User: What surface of the target does this antibody cover?

Reply: The target is an Inhibitor I9 domain-containing protein from Nocardia, possibly a single domain of it. The antibody Fv lies across its beta strands and reaches the neighbouring helical surface, several loops and both ends of the chain. All the structures and binding changes discussed here are computed, not measured.

User: Here are the sequences.

Target: MQNDSTVFRVRFIPLIDKPSGEDESEFTSRLKSVGAMVIYGEYPDAVTIGATTQAADHIAELPFVRTVDVVIED

Starting antibody: VH: QVQLVQSGAEVVKPGASVKVSCKASGYTFTSYLLHWVRQAPGQGLEWIGSISPKFEMANYAQKFQGRATLTVDTSISTAYMELSRLRSDDTAVYYCTRNSGDYFLYMVVWGKGTTVTVSS VL: DIVMTQTPLSLSVTPGQPASISCKSSQSLLNEYGKYFLSWYLQKPGQSPQSLIYKADKRASGVPDRFSGSGSGTDFTLKISRVEAEDVGVYYCGQGLFFNLTFGSGTKVEIK

Computed backbone of the complex, before any changes:
């Protein structure tokens, strides 16, 4: 079975009253644990990643992640 | 203007290590993926690995796993590629290149290359 | 690793004539969302490589419209509708499926 890897855009919901950098540290840990690759961007801006669909779903589970969308071309 | 300025040519002995630098300017260094690609004399292109500077996450070609180390110093907007246990077939021009924003294979800016010669 | 096979290895073209370069991958490079993982690069004599085509058929910034990419799955083609002197160099395809790059061996294009 071939793994599907593609490019996703991650958008965030910054949580009010959270310590500075905590969400980014948790995001970084999740990226490493699922083996995603960061292509472009920084928190709180959109971050573009390379990942399998399964990895992207795990990233979408983070409470401060608003959306994880496939970058679909014109 | 976006630039990648690489360190100068190196002549090293077999078994040694080399560390090539790539200083970036004209853009937000931490936001963009960098690739390292080499080219032996008269040969084609060979990918070594890539690094995300903000997250300090590197990915390597299998051939270079355990020998290549990609790092960054974000305070001076500089990326490094270190290659250990050098052999004569590591003689090549080593390029750094900055990716586009969204596309892994779209390398928008290339350094001019660093010639590494492994000679006894 | 995915092997990229380029043909021909060299190509001698009369100025103004078309050229076509083939790149074949050992497995499909498509996913359900498109052609993200095939690119073409040009290295002119004495220069660093430069991006030419990304996503199989999109021209990189500043690349003239005489360059076009096509193909899908395992078979990809770069076409130059009218070769000019500035097009001389070595052309490489590259794939990045699973975010691990491999390049074809290159096709040298020269003017006869």
């Amino acid at each position: 079975m071939q793994n599907d890897s593609t490019v996703f855009r991650v958008r965030f919901i910054p949580l009010i009253d959270k310590p500075s950098g905590e969400d980014e540290s948790e995001f970084t840990s999740r990226l490493k644990s699922v083996g995603a690759m960061v292509i472009y961007g920084e928190y709180p801006d959109a971050v573009t990643i390379g990942a399998t669909t399964q990895a992207a779903d795990h990233i979408a589970e983070l409470p401060f992640v608003r959306t994880v969308d496939v970058v679909i071309e014109d | 203007q976006v630039q990648l300025v690489q360190s100068g040519a190196e002549v090293v002995k077999p078994g040694a290590s080399v560390k090539v630098s790539c200083k970036a300017s004209g853009y937000t260094f931490t936001s963009y993926l960098l690739h390292w690609v080499r080219q032996a004399p008269g040969q084609g292109l060979e990918w070594i690995g890539s690094i995300s500077p903000k997250f300090e996450m590197a990915n390597y070609a299998q051939k270079f796993q355990g020998r290549a180390t990609l790092t960054v110093d974000t305070s001076i907007s500089t990326a490094y590629m270190e290659l250990s246990r050098l052999r004569s077939d590591d003689t090549a021009v080593y390029y750094c290149t900055r990716n586009s924003g969204d596309y892994f294979l779209y390398m928008v800016v290339w350094g001019k290359g660093t010639t590494v010669t492994v000679s006894s | 690793d995915i092997v990229m096979t380029q043909t021909p290895l060299s190509l001698s073209v009369t100025p103004g004539q078309p050229a076509s370069i083939s790149c074949k991958s050992s497995q499909s490079l498509l996913n359900e969302y498109g052609k993200y993982f095939l690119s073409w690069y040009l290295q002119k004599p004495g220069q660093s490589p430069q991006s030419l085509i990304y996503k199989a058929d999109k021209r990189a910034s500043g690349v003239p419209d005489r360059f076009s990419g096509s193909g899908s799955g395992t078979d990809f083609t770069l076409k130059i509708s009218r070769v000019e002197a500035e097009d001389v160099g070595v052309y490489y395809c590259g794939q990045g499926l699973f975010f691990n790059l491999t390049f074809g061996s290159g096709t040298k294009v020269e003017i006869k």

With each chain numbered sequentially, do light-chain N31H and E32R together weaken binding?

Reply: Yes, they are predicted to. Light-chain N31 hydrogen-bonds to target T6 and the backbone of S5, while histidine finds no stable contact. Arginine removes a negative charge near target D4 but gains no steady partner. Losing those bonds without replacement may be the cost, though the edits are not separated. The starting design remains the parent, the one that receives further edits.

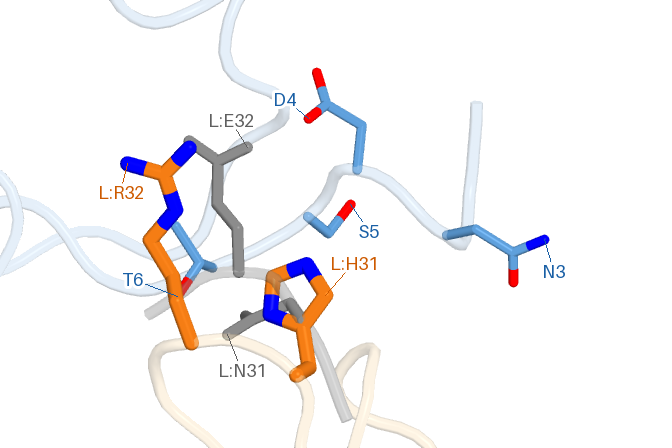
Light-chain N31H and E32R near target N3, D4, S5 and T6, with old side chains gray, new ones orange and target residues blue. In every panel, a dashed line is a polar contact in that particular model; the text follows the consensus of the predictions, so the two can differ.

User: Do heavy-chain S31K and light-chain K35I hurt binding?

Reply: No, they are predicted to help, and both enter the parent. The new lysine gives up serine's hydrogen bonds to target E42, keeps the backbone bond to G41, and lies along Y40, G41 and E42. Light-chain I35 grazes target T6 and V71, where lysine had no lasting contact. Elsewhere, light-chain Y33 gains a hydrogen bond to target T53, and light-chain K55 loses its salt bridge to target E73. This mutant alone cannot assign the credit.

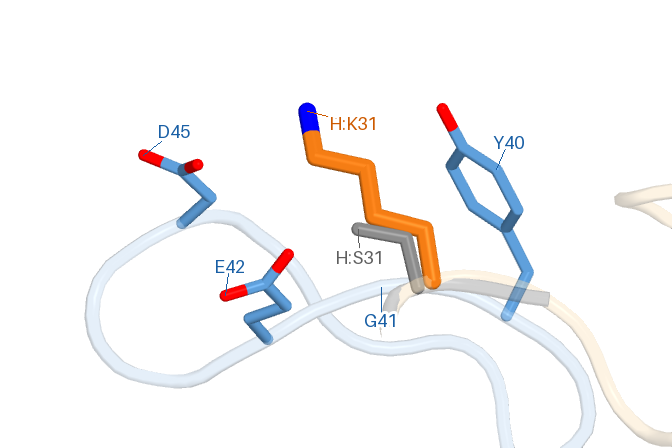
Heavy-chain S31K beside target Y40, G41, E42 and D45.

User: Are heavy-chain K31F and G101I likely to strengthen binding?

Reply: No, they probably weaken it, according to the prediction, so the parent stays. Phenylalanine keeps the backbone bond to target G41 but no longer packs against that residue. Isoleucine presses on target Y40, which glycine only brushed. Two bulky groups may crowd this spot, although the contacts do not establish that.

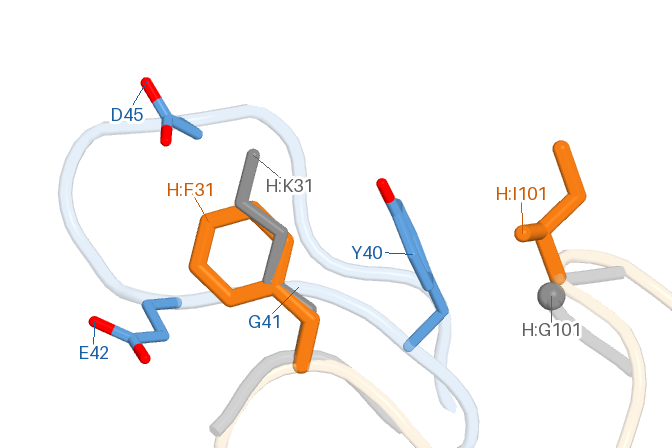
Heavy-chain K31F and G101I with target Y40, G41, E42 and D45.

User: Are heavy-chain N99V and light-chain N31M bad news for binding?

Reply: Neither good nor bad in the model, and neither is kept. Valine skims target I39 just as asparagine does. Methionine trades the hydrogen bonds to target S5 and T6 for packing against N3, S5 and T6. That packing may compensate in a way the earlier histidine could not.

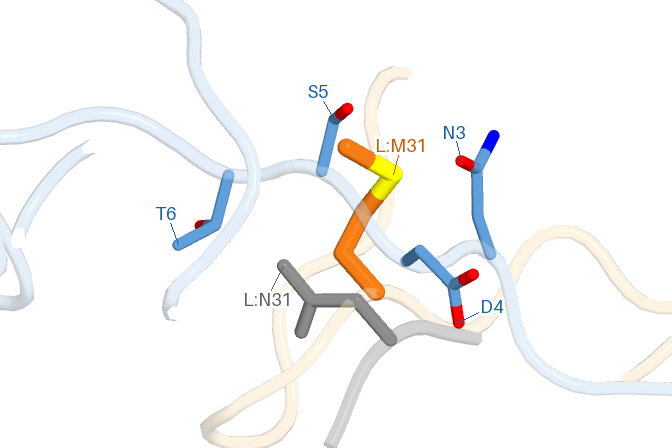
Light-chain N31M alongside target N3, D4, S5 and T6.

User: Does heavy-chain M57F weaken binding?

Reply: Yes, computed binding is weaker, and methionine stays. It rests against L31 and K32 on the target's helix, whereas phenylalanine leaves them for target M37. A flexible side chain seems to fit this helical surface better than a rigid ring.

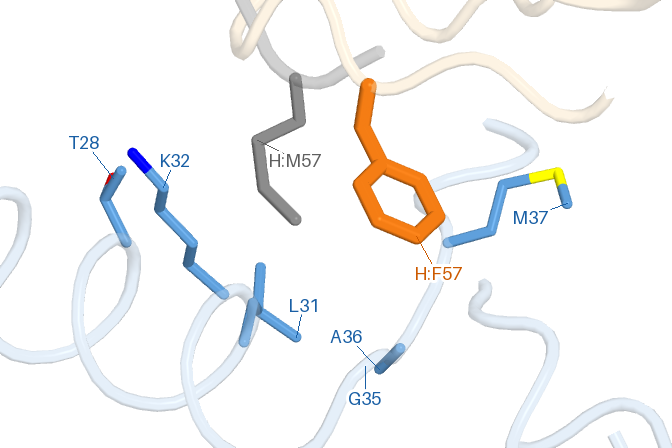
Heavy-chain M57F near target L31, K32 and M37.

User: Does the reversal, heavy-chain K31S, hurt binding?

Reply: No, predicted binding is essentially unchanged, and the parent keeps lysine. Serine recovers its hydrogen bonds to target E42 while packing less widely, and the backbone bond to G41 persists. Since the two residues appear interchangeable, light-chain K35I is the likelier source of the earlier gain.

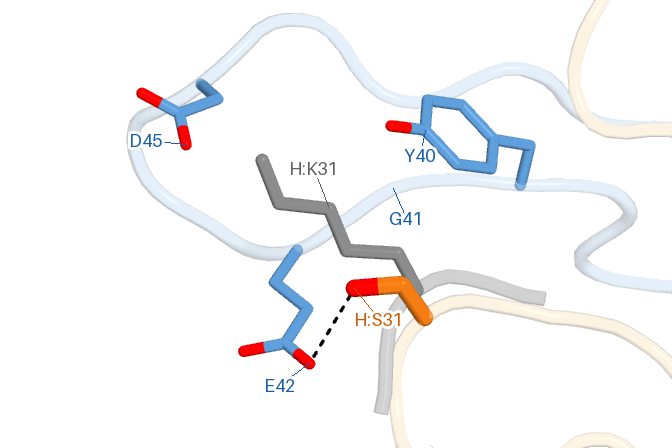
Heavy-chain K31S beside target Y40, G41, E42 and D45.

User: Are heavy-chain N99R and Y103D likely to strengthen binding?

Reply: No, the pair is predicted to be neutral and is not carried forward. Arginine loses asparagine's faint contact with target I39. Aspartate, replacing a loosely engaged tyrosine, forms a salt bridge with target R9 and touches V71, but also sits near the negative D74. Attraction and repulsion may offset each other.

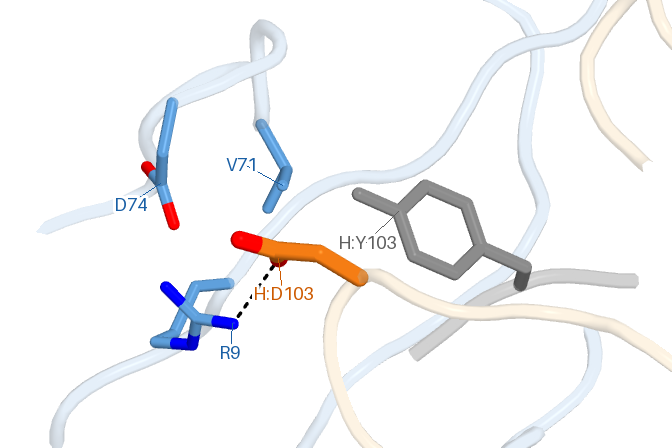
Heavy-chain Y103D with target R9, V71 and D74, the old binder overlaid on the new pose.

User: Is heavy-chain N99K bad news?

Reply: Neither good nor bad for modelled binding, so asparagine stays. Both side chains only graze target I39. With valine and arginine also appearing in neutral mutants, this position seems to contribute little directly.

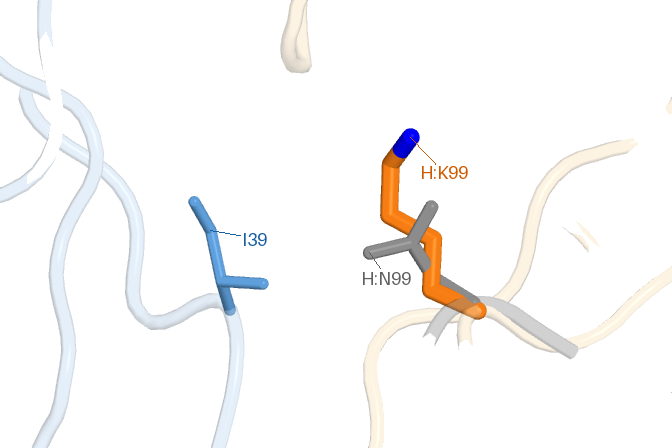
Heavy-chain N99K near target I39.

User: Does light-chain E32S weaken binding?

Reply: No, it is predicted to strengthen it, and it joins the parent. Glutamate's hydrogen bond to target T53 is lost, and serine sits lightly against N3 and D4. In the starting design that glutamate lies close to target D4, so relief of charge repulsion is a plausible reason. Arginine also removed the acid, but the accompanying light-chain N31H may have masked any benefit.

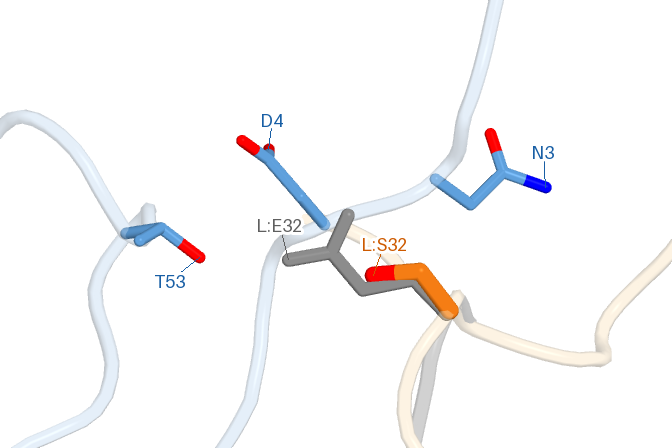
Light-chain E32S with target N3, D4 and T53.

User: Do heavy-chain S52T and light-chain F99I hurt binding?

Reply: Yes, predicted binding suffers badly, and both are dropped. Light-chain F99 spans target S5, T6, V7, M37 and G50, while isoleucine reaches only M37. Threonine touches target V38 as serine does. The shrunken light-chain contact is the obvious suspect, but threonine's extra methyl group could also be costly.

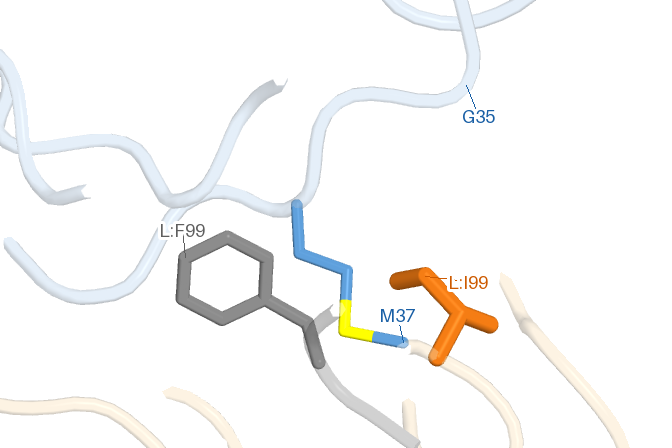
Light-chain F99I near target G35 and M37, the old binder overlaid on the new pose.

User: Are heavy-chain D102E and light-chain N31L likely to strengthen binding?

Reply: No, they are expected to weaken it, and the parent stands. Heavy-chain D102 makes a salt bridge with target R9 and a hydrogen bond to T48. Glutamate, one carbon longer, holds neither, so the same charge is apparently not enough. Leucine loses the hydrogen bonds to target S5 and T6 and hardly reaches S5. Either edit could account for the decline.

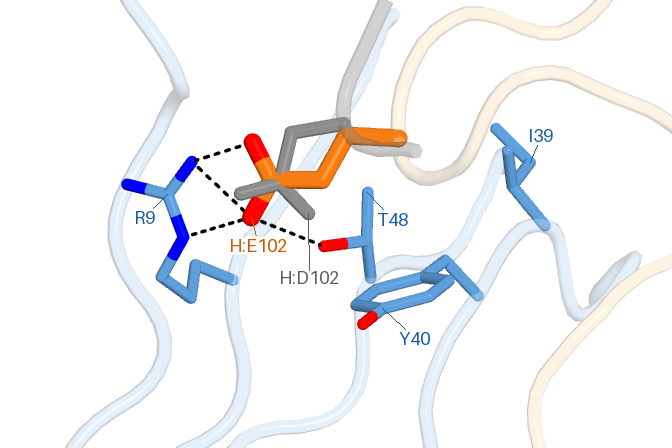
Heavy-chain D102E among target R9, I39, Y40 and T48.

User: Is heavy-chain F55K bad news for binding?

Reply: Yes, very bad news in the prediction, so phenylalanine stays. Its ring nestles among target F27, T28, L31, V38 and E42. Lysine retains only F27 and V38, and while it forms a salt bridge with target E24, heavy-chain K54 loses its own. The likely problem is a charge placed in a largely hydrophobic patch, with less packing and no net new bridge.

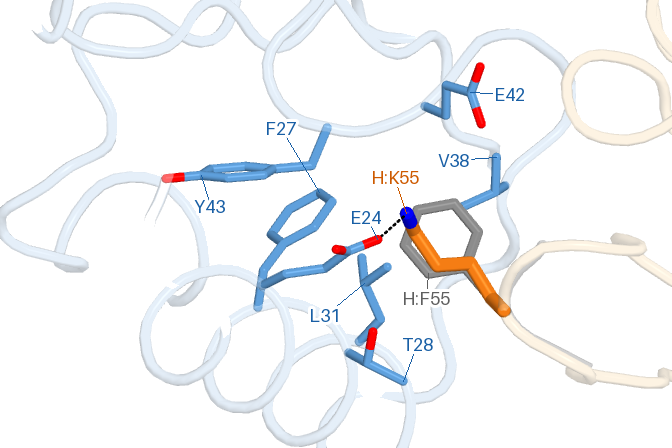
Heavy-chain F55K with target E24, F27, T28, L31, V38 and E42.

User: Do heavy-chain K54Y and light-chain F99N weaken binding?

Reply: No, modelled binding strengthens, and both enter the parent. Tyrosine replaces the salt bridge to target E24 with a hydrogen bond, adds another to the Y43 backbone, and lies against E24, E42 and Y43. Asparagine gives up target S5, T6 and V7 but keeps M37 and, unlike isoleucine, G50, whose backbone it hydrogen-bonds. A ring is therefore not essential at light-chain 99, though either edit could be driving the gain.

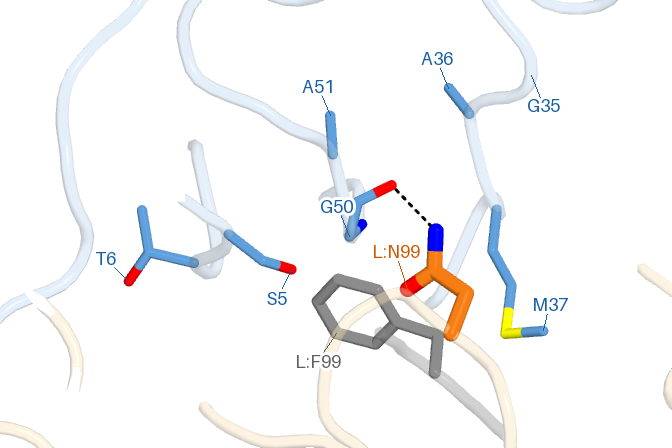
Light-chain F99N near target S5, T6, M37 and G50.

User: Does heavy-chain F55Q hurt binding?

Reply: Yes, it is predicted to, and it is not kept. Glutamine hydrogen-bonds to the backbone of target A36 and V38 and touches L31, M37 and V38. However, it loses the ring's contacts with target F27, T28, E42, Y43 and V47. The new polar bonds apparently cannot repay that much packing.

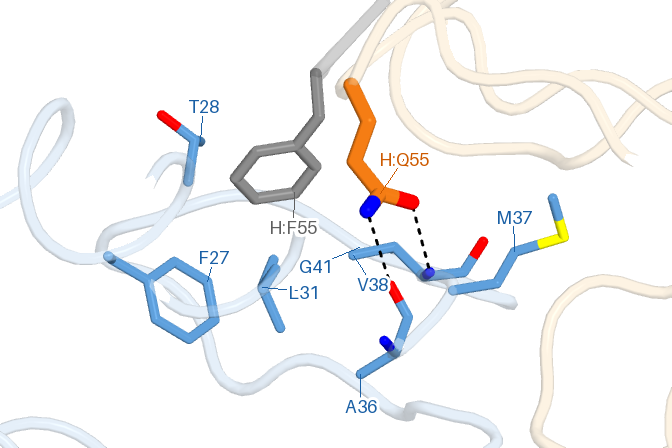
Heavy-chain F55Q among target F27, T28, L31, A36, M37 and V38.

User: Are heavy-chain F55D and light-chain Y33T likely to strengthen binding?

Reply: No, computed binding is far weaker, and the parent is unchanged. Aspartate retains only target L31 and V38, and the antibody shifts its position. Threonine loses tyrosine's contact with target T6, lying along V70, V71 and I72 and bonding to the V71 backbone. A charge in the hydrophobic patch probably does much of the damage, as with lysine, but the light-chain edit may contribute.

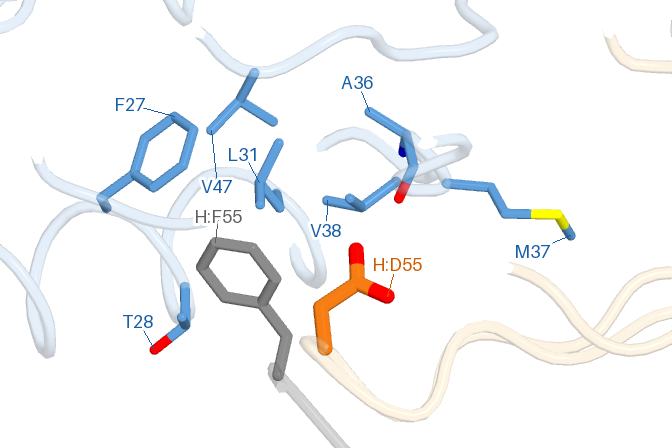
Heavy-chain F55D with target F27, T28, L31, V38 and V47.

User: Are heavy-chain S52V and light-chain Y54M bad news?

Reply: Yes, predicted binding falls, and neither is adopted. Light-chain Y54, a framework residue, touches and hydrogen-bonds to target D74, while methionine makes no lasting contact. Valine meets target V38 as serine does. Losing the grip on D74 could explain it, though both mutants with a branched residue at heavy-chain 52 fare worse.

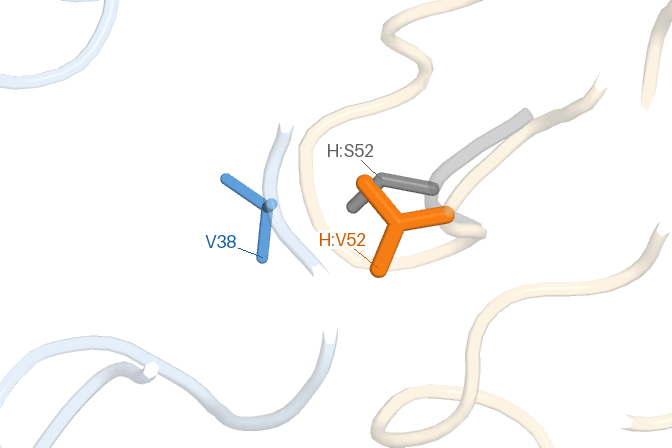
Heavy-chain S52V beside target V38.

User: Which design is best overall?

Reply: The parent carrying heavy-chain S31K and K54Y with light-chain E32S, K35I and F99N. It is predicted to bind far better than the start, and its interface is modelled with confidence.

Its sequence: VH: QVQLVQSGAEVVKPGASVKVSCKASGYTFTKYLLHWVRQAPGQGLEWIGSISPYFEMANYAQKFQGRATLTVDTSISTAYMELSRLRSDDTAVYYCTRNSGDYFLYMVVWGKGTTVTVSS VL: DIVMTQTPLSLSVTPGQPASISCKSSQSLLNSYGIYFLSWYLQKPGQSPQSLIYKADKRASGVPDRFSGSGSGTDFTLKISRVEAEDVGVYYCGQGLFNNLTFGSGTKVEIK

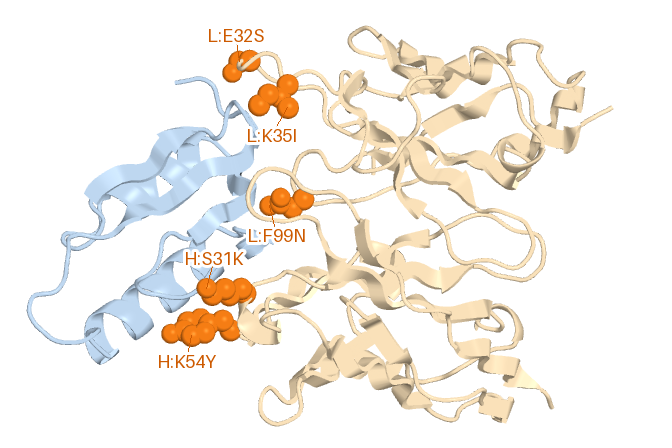
The whole final complex, with the target pale blue, the binder pale orange and side chains that differ from the start as orange spheres.

User: What does this target want from a binder?

Reply: The predictions most clearly favor hydrophobic packing between the target's helix and strands: phenylalanine at heavy-chain 55 against target F27, L31 and V38, and flexible methionine at heavy-chain 57 against target L31 and K32. Nearby, heavy-chain 31 and 33 make backbone bonds to target G41 and I39, with serine or lysine serving equally at heavy-chain 31.

Around that core, they favor well-placed polar groups: heavy-chain D102 at target R9, light-chain N31 at target S5 and T6, light-chain Y54 at target D74, and a small, neutral light-chain S32 beside target D4. Heavy-chain Y54 and light-chain N99, which both bond to the target's backbone, are favored as a pair. Of these polar choices, only the serine is tested alone.

The predictions argue against charged or polar replacements at heavy-chain 55, a phenyl ring at heavy-chain 57 and an acid near target D4. More tentatively, they disfavor combined bulk around target Y40, branching at heavy-chain 52, and giving up hydrogen bonds with nothing in return.